Student: The target is an endonuclease from Bacteroidota.

Its sequence: MQFKEGYHTYYIYIITNKAKTVLYTGVTNNLKIRLQQHQDNIEFNNPTFASRYQVHYLLYYEKFTWIQEAIVREKEIKGWRREKKLDLIKIINPDLNFLNDLFQ

The starting minibinder: QKKKKLSKKEQKLLYEDAKEIFKDFEPAIAKLSKKEQKEIKSIYKEILKDGKKNLNYLLEFFELQVKYNDDAAEIAKELVKKIKSQ

Here is the predicted structure of the unmutated complex.
Amino acid sequence: MQFKEGYHTYYIYIITNKAKTVLYTGVTNNLKIRLQQHQDNIEFNNPTFASRYQVHYLLYYEKFTWIQEAIVREKEIKGWRREKKLDLIKIINPDLNFLNDLFQ
Amino acid sequence: QKKKKLSKKEQKLLYEDAKEIFKDFEPAIAKLSKKEQKEIKSIYKEILKDGKKNLNYLLEFFELQVKYNDDAAEIAKELVKKIKSQ
């Protein structure tokens, strides 16, 4: 029996602008597509929030099987002050490298 | 020097920005004082009712984001400047 990844795979993610002055937390069922949409909107000057403010650099993500778990985690992280979000990110990404290449 | 007035399209984009910022910030509001929570939520209610037409509510909202929303403060500062420059 073959298990299919991705049908009910959910991600929470934290993205930033190049200067790392903005943090945005989101949830999606396909992080690769979501990051591509952010980049495409910027490249074609599409008037979305991310495109207008260049918020498409990935700093952090967590993978979930269940949407409810991802939503709860997203809300938890959104409730934190910036310093606590950065503390979380730095556990696995201490240099705050942009991780977009992992989802090409 | 004559200031350029914001177009109706630009004002609608500011309204949409306020909604996006609030949705992202809403879980963090509970960690503010009751007075601060009421202030932010009250202004957001006015924005939903009349924010497309009233830049003063949008200005107040973004000024509150500068003060309380450390994740989006730099964007909010830019939006305050945009509104004040007209």

All structures and binding effects discussed here are predicted by computation, not measured in a laboratory.

What happens with L13D? Binder Leu13, in helix 1, only grazes target Arg52.

Tutor: This mutant is computed to be strongly unfavorable, with no reliable binding pose. An acid near arginine looks attractive, but aspartate is poor at forming helices, and leucine may support the binder's own fold. The starting design remains our reference, the best so far.

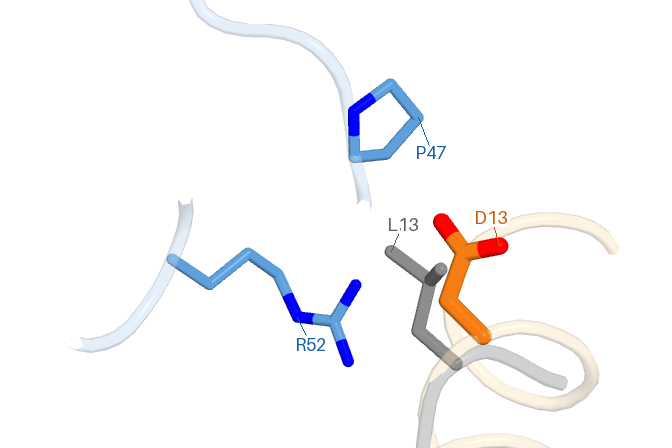
L13D overlaid on the reference pose near target Pro47 and Arg52, with the old side chain gray, the new one orange and target residues blue. Only one of the repeated predictions is pictured each time, with dashes for its possible hydrogen bonds; the text counts only contacts that most of the models share.

Student: And L79F? Binder Leu79, in helix 4, lightly brushes target Tyr53.

Tutor: It is computed to be unfavorable, and the binder's placement becomes uncertain. So slight a contact explains little, though a rigid ring might fit poorly here.

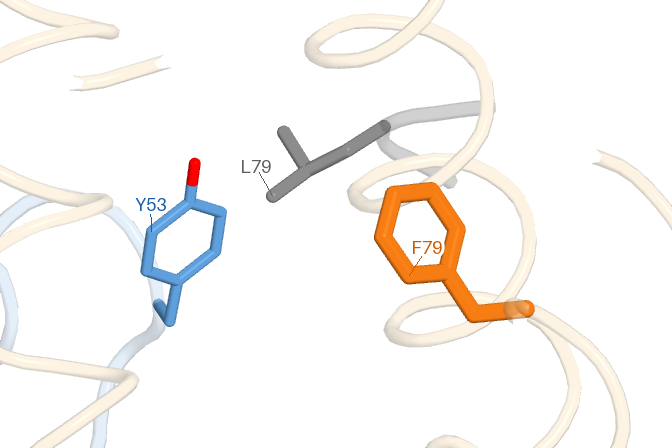
L79F overlaid on the reference pose beside target Tyr53.

Student: What about D17A with K31R, both in helix 1? Binder Asp17 forms a salt bridge with target Arg52, and hydrogen-bonds to and rests against target Tyr53. Binder Lys31 touches target Gly79.

Tutor: The pair is computed to be strongly unfavorable, and no dependable pose emerges. Alanine cannot make aspartate's polar contacts, a plausible cost, but either replacement could contribute.

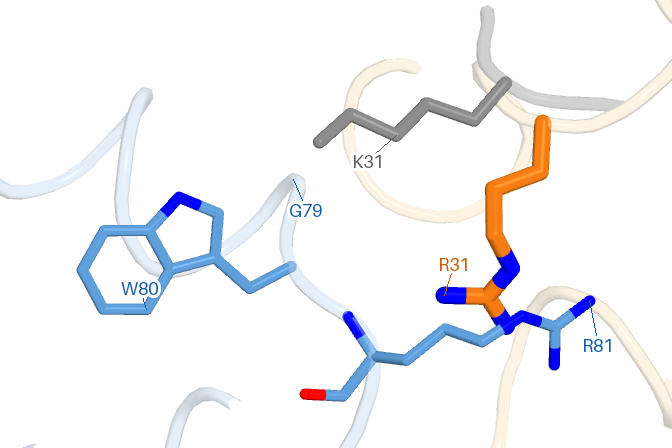
K31R overlaid on the reference pose near target Gly79, Trp80 and Arg81.

Student: How does D70K with I75V fare? Asp70, in a binder loop, pairs with target Arg81 and lies against target Arg82, hydrogen-bonding to its backbone. Ile75, in binder helix 4, nestles against target Val22, Phe49 and Tyr53.

Tutor: This mutant is computed to be highly unfavorable and cannot be placed reliably. Lysine may repel the arginines, while valine may cover the hydrophobic patch less fully. Their effects cannot be separated.

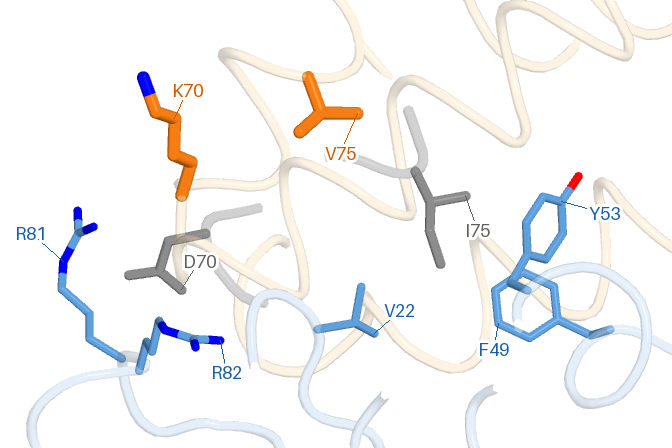
I75V and D70K overlaid on the reference pose with target Val22, Phe49, Tyr53, Arg81 and Arg82.

Student: Suppose E20W accompanies L79F, the replacement near target Tyr53. Binder Glu20, in helix 1, hydrogen-bonds to target Tyr24 and leans on target Phe49.

Tutor: Together they are computed to be strongly unfavorable, leaving the pose unresolved. L79F alone costs less, so E20W probably adds harm, perhaps by trading a hydrogen-bond acceptor for a bulky ring.

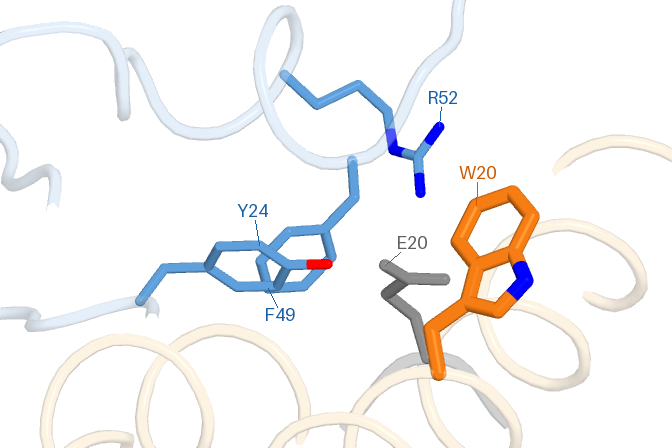
E20W overlaid on the reference pose near target Tyr24, Phe49 and Arg52.

Student: And E20T with D24M? Binder Glu20 meets target Tyr24 and Phe49. One helical turn along, binder Asp24 touches that same tyrosine and forms a salt bridge with target Lys78.

Tutor: The combination is computed to be unfavorable, without a trustworthy pose. Threonine may be too short to reach the tyrosine, but methionine's share in the result is unknown.

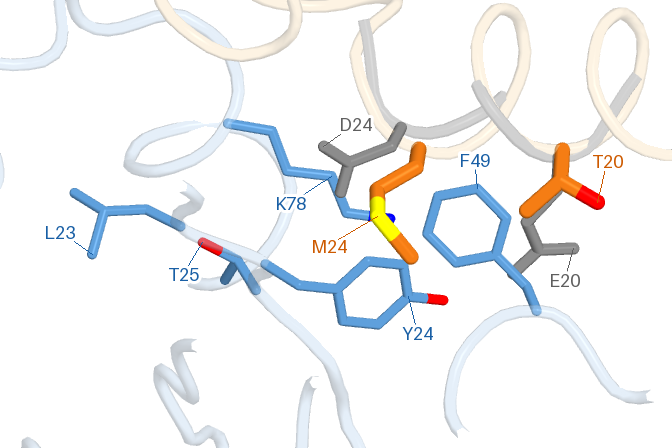
D24M and E20T overlaid on the reference pose near target Tyr24, Thr25, Phe49 and Lys78.

Student: What of D17W with D71W? Binder Asp17 engages target Arg52 and Tyr53. Asp71, in the binder loop, sits against target Leu23 and Lys85, making a backbone-to-backbone hydrogen bond with the former and a salt bridge with the latter.

Tutor: That mutant is computed to be very unfavorable, and no clear binding arrangement appears. Two salt-bridging acids give way to large rings, so lost charge pairing and crowding are both plausible.

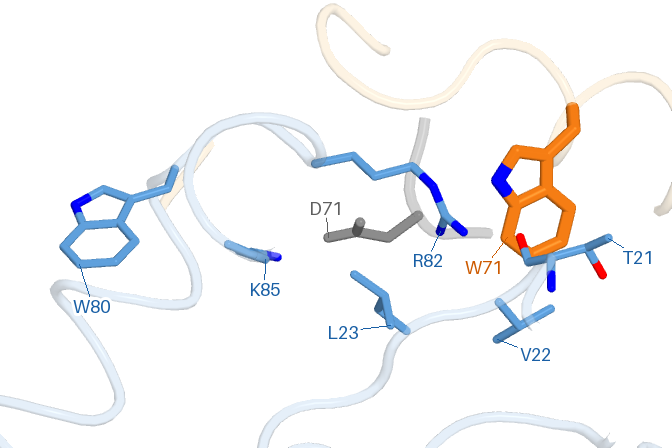
D71W overlaid on the reference pose near target Leu23, Trp80, Arg82 and Lys85.

Student: Then what does D17W do alone, at the contact with target Arg52 and Tyr53?

Tutor: It is computed to be unfavorable, though less so than the pair. The pose is again uncertain. Losing the acid beside target Arg52 probably hurts, and the comparison suggests that D71W carries an additional cost.

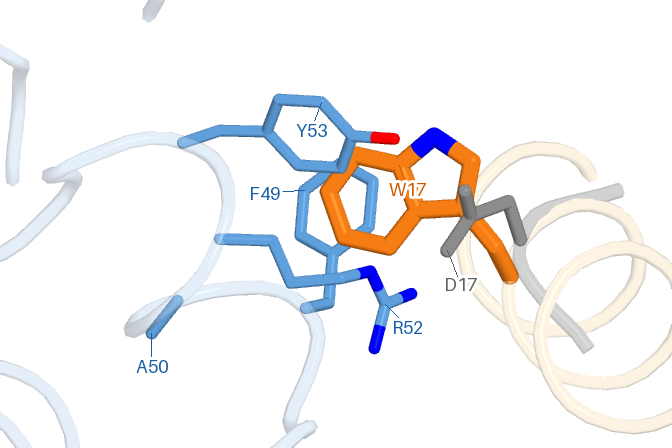
D17W overlaid on the reference pose near target Phe49, Arg52 and Tyr53.

Student: How about D71E, which lengthens the binder's acid beside target Leu23 and Lys85?

Tutor: The replacement is computed to be strongly unfavorable, with no settled pose. Charge alone seems insufficient. Aspartate's shorter reach may let the salt bridge and the backbone hydrogen bond form together.

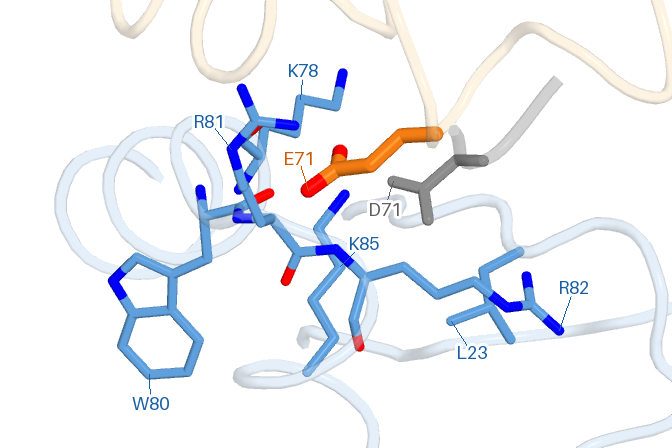
D71E overlaid on the reference pose near target Leu23, Arg82 and Lys85.

Student: And D70E next door, where binder Asp70 meets target Arg81 and Arg82?

Tutor: This one is computed to be unfavorable, and its contacts cannot be assigned with confidence. The extra methylene may move the carboxylate away from its partners. The reference is still the starting design.

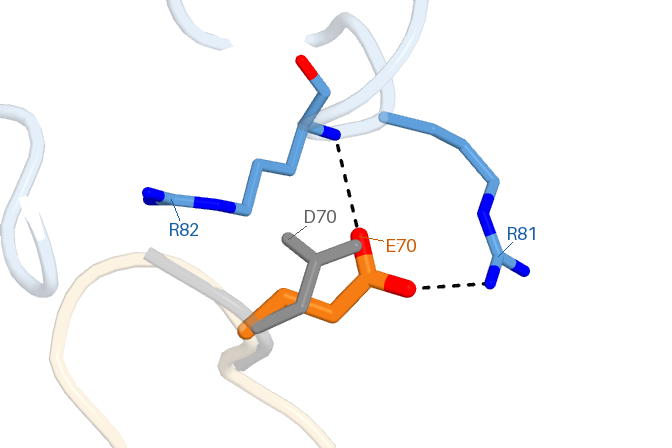
D70E with target Arg81 and Arg82.

Student: What does D24Q do? Binder Asp24 lies against target Tyr24 and pairs with target Lys78.

Tutor: It is computed to be strongly favorable, and this mutant becomes the reference. Binder Gln24 keeps the tyrosine contact and exchanges the salt bridge for a hydrogen bond to the backbone of target Thr25. Binder Asp71 also gains contact with target Arg82. The longer, neutral amide probably suits this target strand because it reaches the backbone and can either donate or accept a hydrogen bond.

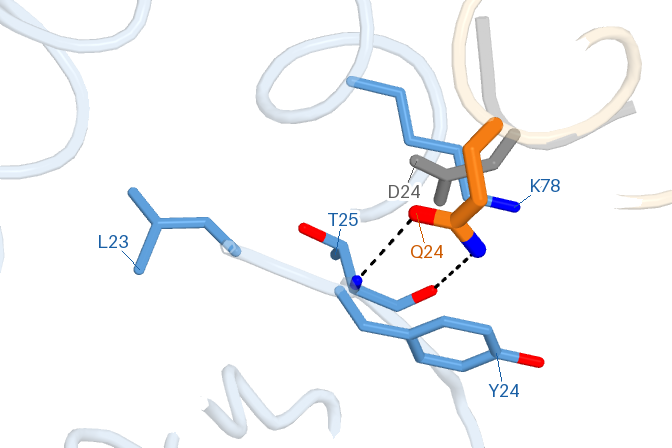
D24Q with target Leu23, Tyr24, Thr25 and Lys78.

Student: With Gln24 in place, what about E20R? Binder Glu20 hydrogen-bonds to target Tyr24 and touches both that ring and target Phe49.

Tutor: Arginine is computed to be highly unfavorable here and gives no credible pose. It reverses the charge and cannot accept a hydrogen bond from tyrosine, either of which could matter.

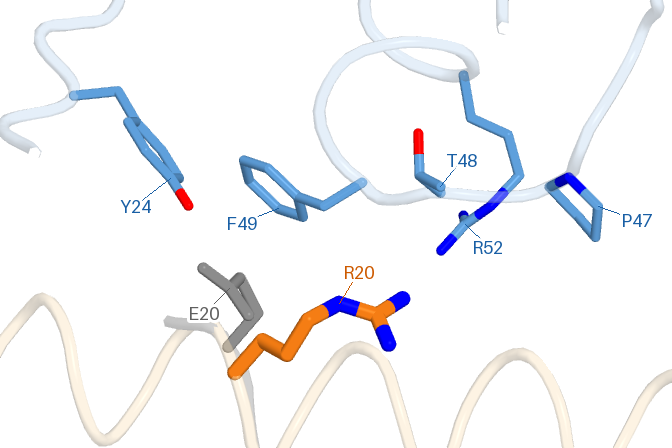
E20R overlaid on the reference pose near target Tyr24, Phe49 and Arg52.

Student: And K31N? In the reference, binder Lys31 hydrogen-bonds to the backbone of target Gly79.

Tutor: This replacement is computed to be favorable and joins D24Q in the reference. Binder Asn31 keeps the hydrogen bond, while binder Asp71 loses its packing against target Arg82, so the contacts do not explain the gain. A neutral side chain may simply sit more easily beside this positively charged stretch of the target.

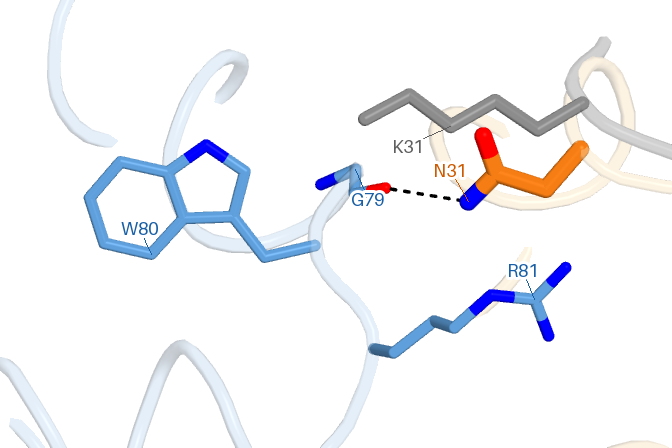
K31N with target Gly79, Trp80 and Arg81.

Student: What happens with I75W, where binder Ile75 meets target Val22, Phe49 and Tyr53?

Tutor: It is computed to be strongly unfavorable. The binder shifts, and its Trp75 makes no lasting contact with the target. Binder Asp17 loses contact with target Phe49, and binder Asp71 loses a salt bridge to target Arg82. The indole is probably too large for the space isoleucine fills.

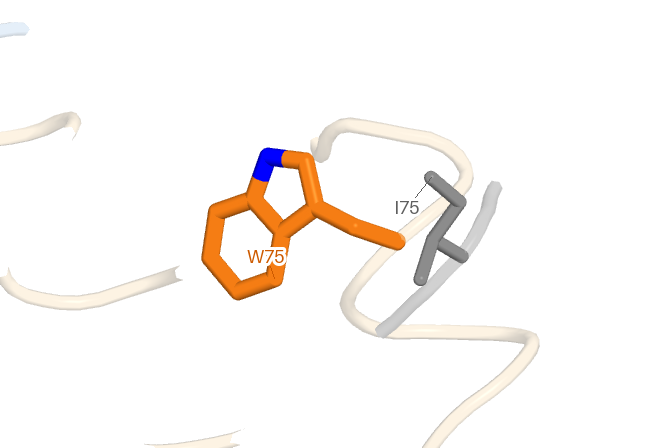
I75W, with the reference binder overlaid on the mutant's pose.

Student: How does E20K compare with the reference? Binder Glu20 still touches target Tyr24 and Phe49 and hydrogen-bonds to the tyrosine.

Tutor: Lysine is computed to be very unfavorable. It still lies against both rings, but the hydrogen bond disappears, as does the contact between binder Asp17 and target Phe49. Together with E20R, this suggests that the position needs an acceptor or a negative charge as well as packing.

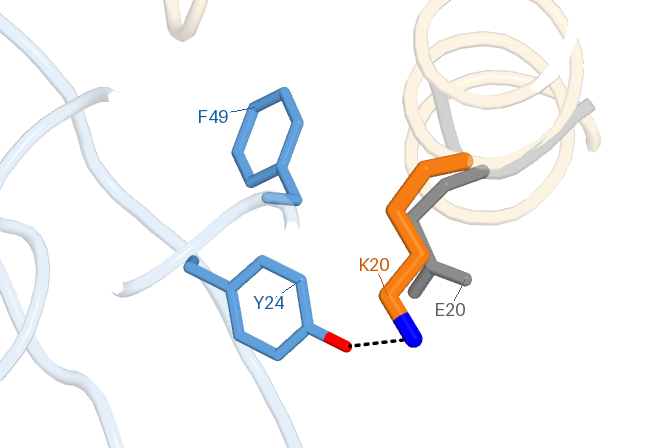
E20K with target Tyr24 and Phe49.

Student: What about E20L with A28E? Binder Glu20 has those same contacts, and Ala28, further along binder helix 1, rests on target Gly79.

Tutor: The pair is computed to be strongly unfavorable, with no dependable placement. Leucine cannot hydrogen-bond to target Tyr24, and glutamate may crowd the target loop that alanine approaches closely. Neither can be blamed alone.

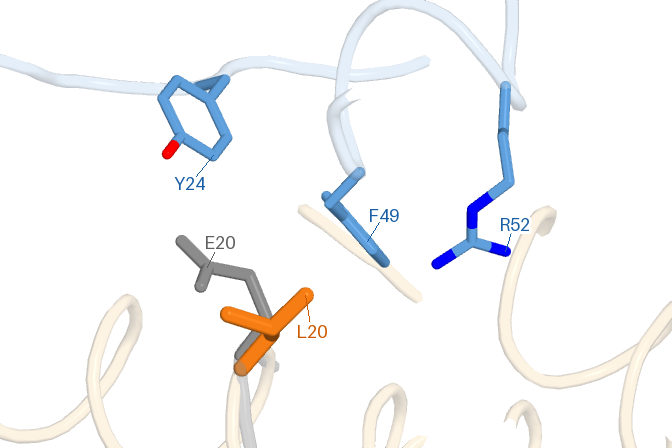
E20L overlaid on the reference pose near target Tyr24, Phe49 and Arg52.

Student: And A30K with A72F? Neither Ala30, in binder helix 1, nor Ala72, in the binder loop, consistently touches the target.

Tutor: This mutant is computed to be favorable and becomes the reference. Binder Lys30 hydrogen-bonds to the backbone of target Gly79, and binder Phe72 settles against target Val22, Leu23, Tyr24 and Phe49. Binder Asp71 regains its packing against target Arg82. The ring plausibly covers hydrophobic surface beyond alanine's reach, but the gain could come from either replacement or both.

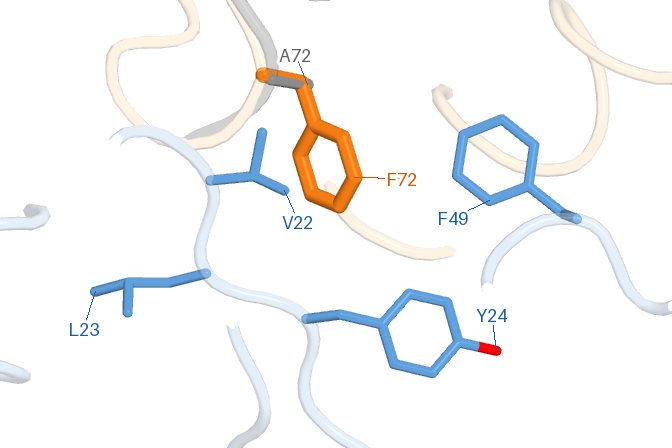
A72F with target Val22, Leu23, Tyr24 and Phe49.

Student: Which design ranks highest overall?

Tutor: The one carrying D24Q, A30K, K31N and A72F. It is computed to be strongly favorable relative to the start, and its interface is predicted with confidence.

Its sequence: QKKKKLSKKEQKLLYEDAKEIFKQFEPAIKNLSKKEQKEIKSIYKEILKDGKKNLNYLLEFFELQVKYNDDFAEIAKELVKKIKSQ

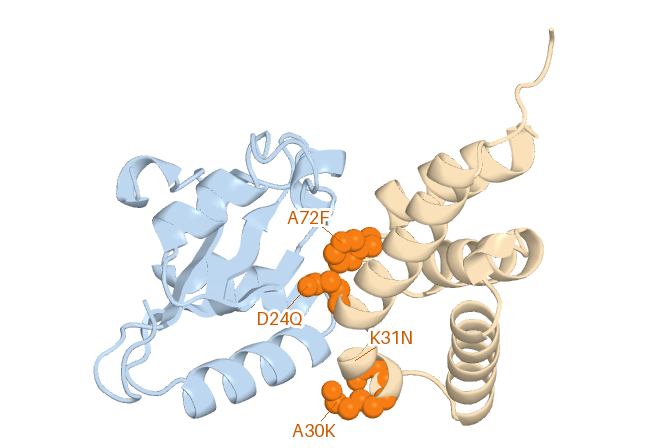
The whole final complex, with the target pale blue, the binder pale orange and the side chains of D24Q, A30K, K31N and A72F as orange spheres.

Student: So what does this target want from a binder?

Tutor: The predictions favor well-fitted hydrophobic side chains around target Val22, Tyr24, Phe49 and Tyr53, a patch covered by binder Ile21, Phe72 and Ile75. Size seems to matter, since tryptophan at binder position 75 is disfavored.

Around that patch, they favor particular acids on the binder: Asp17 for target Arg52 and Tyr53, Glu20 for target Tyr24, and the short Asp70 and Asp71 for the basic region around target Arg82 and Lys85. They also favor neutral amides that hydrogen-bond to the target's backbone, with binder Gln24 reaching target Thr25 and binder Asn31 reaching target Gly79. Binder Lys30 bonds to that glycine too, though its contribution cannot be told apart from that of Phe72.

On the binder, the predictions argue against a positive charge at position 20, longer acids at 70 or 71, tryptophan at 17, aspartate at 13 and phenylalanine at 79. The leucines at 13 and 79 appear worth keeping even though they hardly meet the target.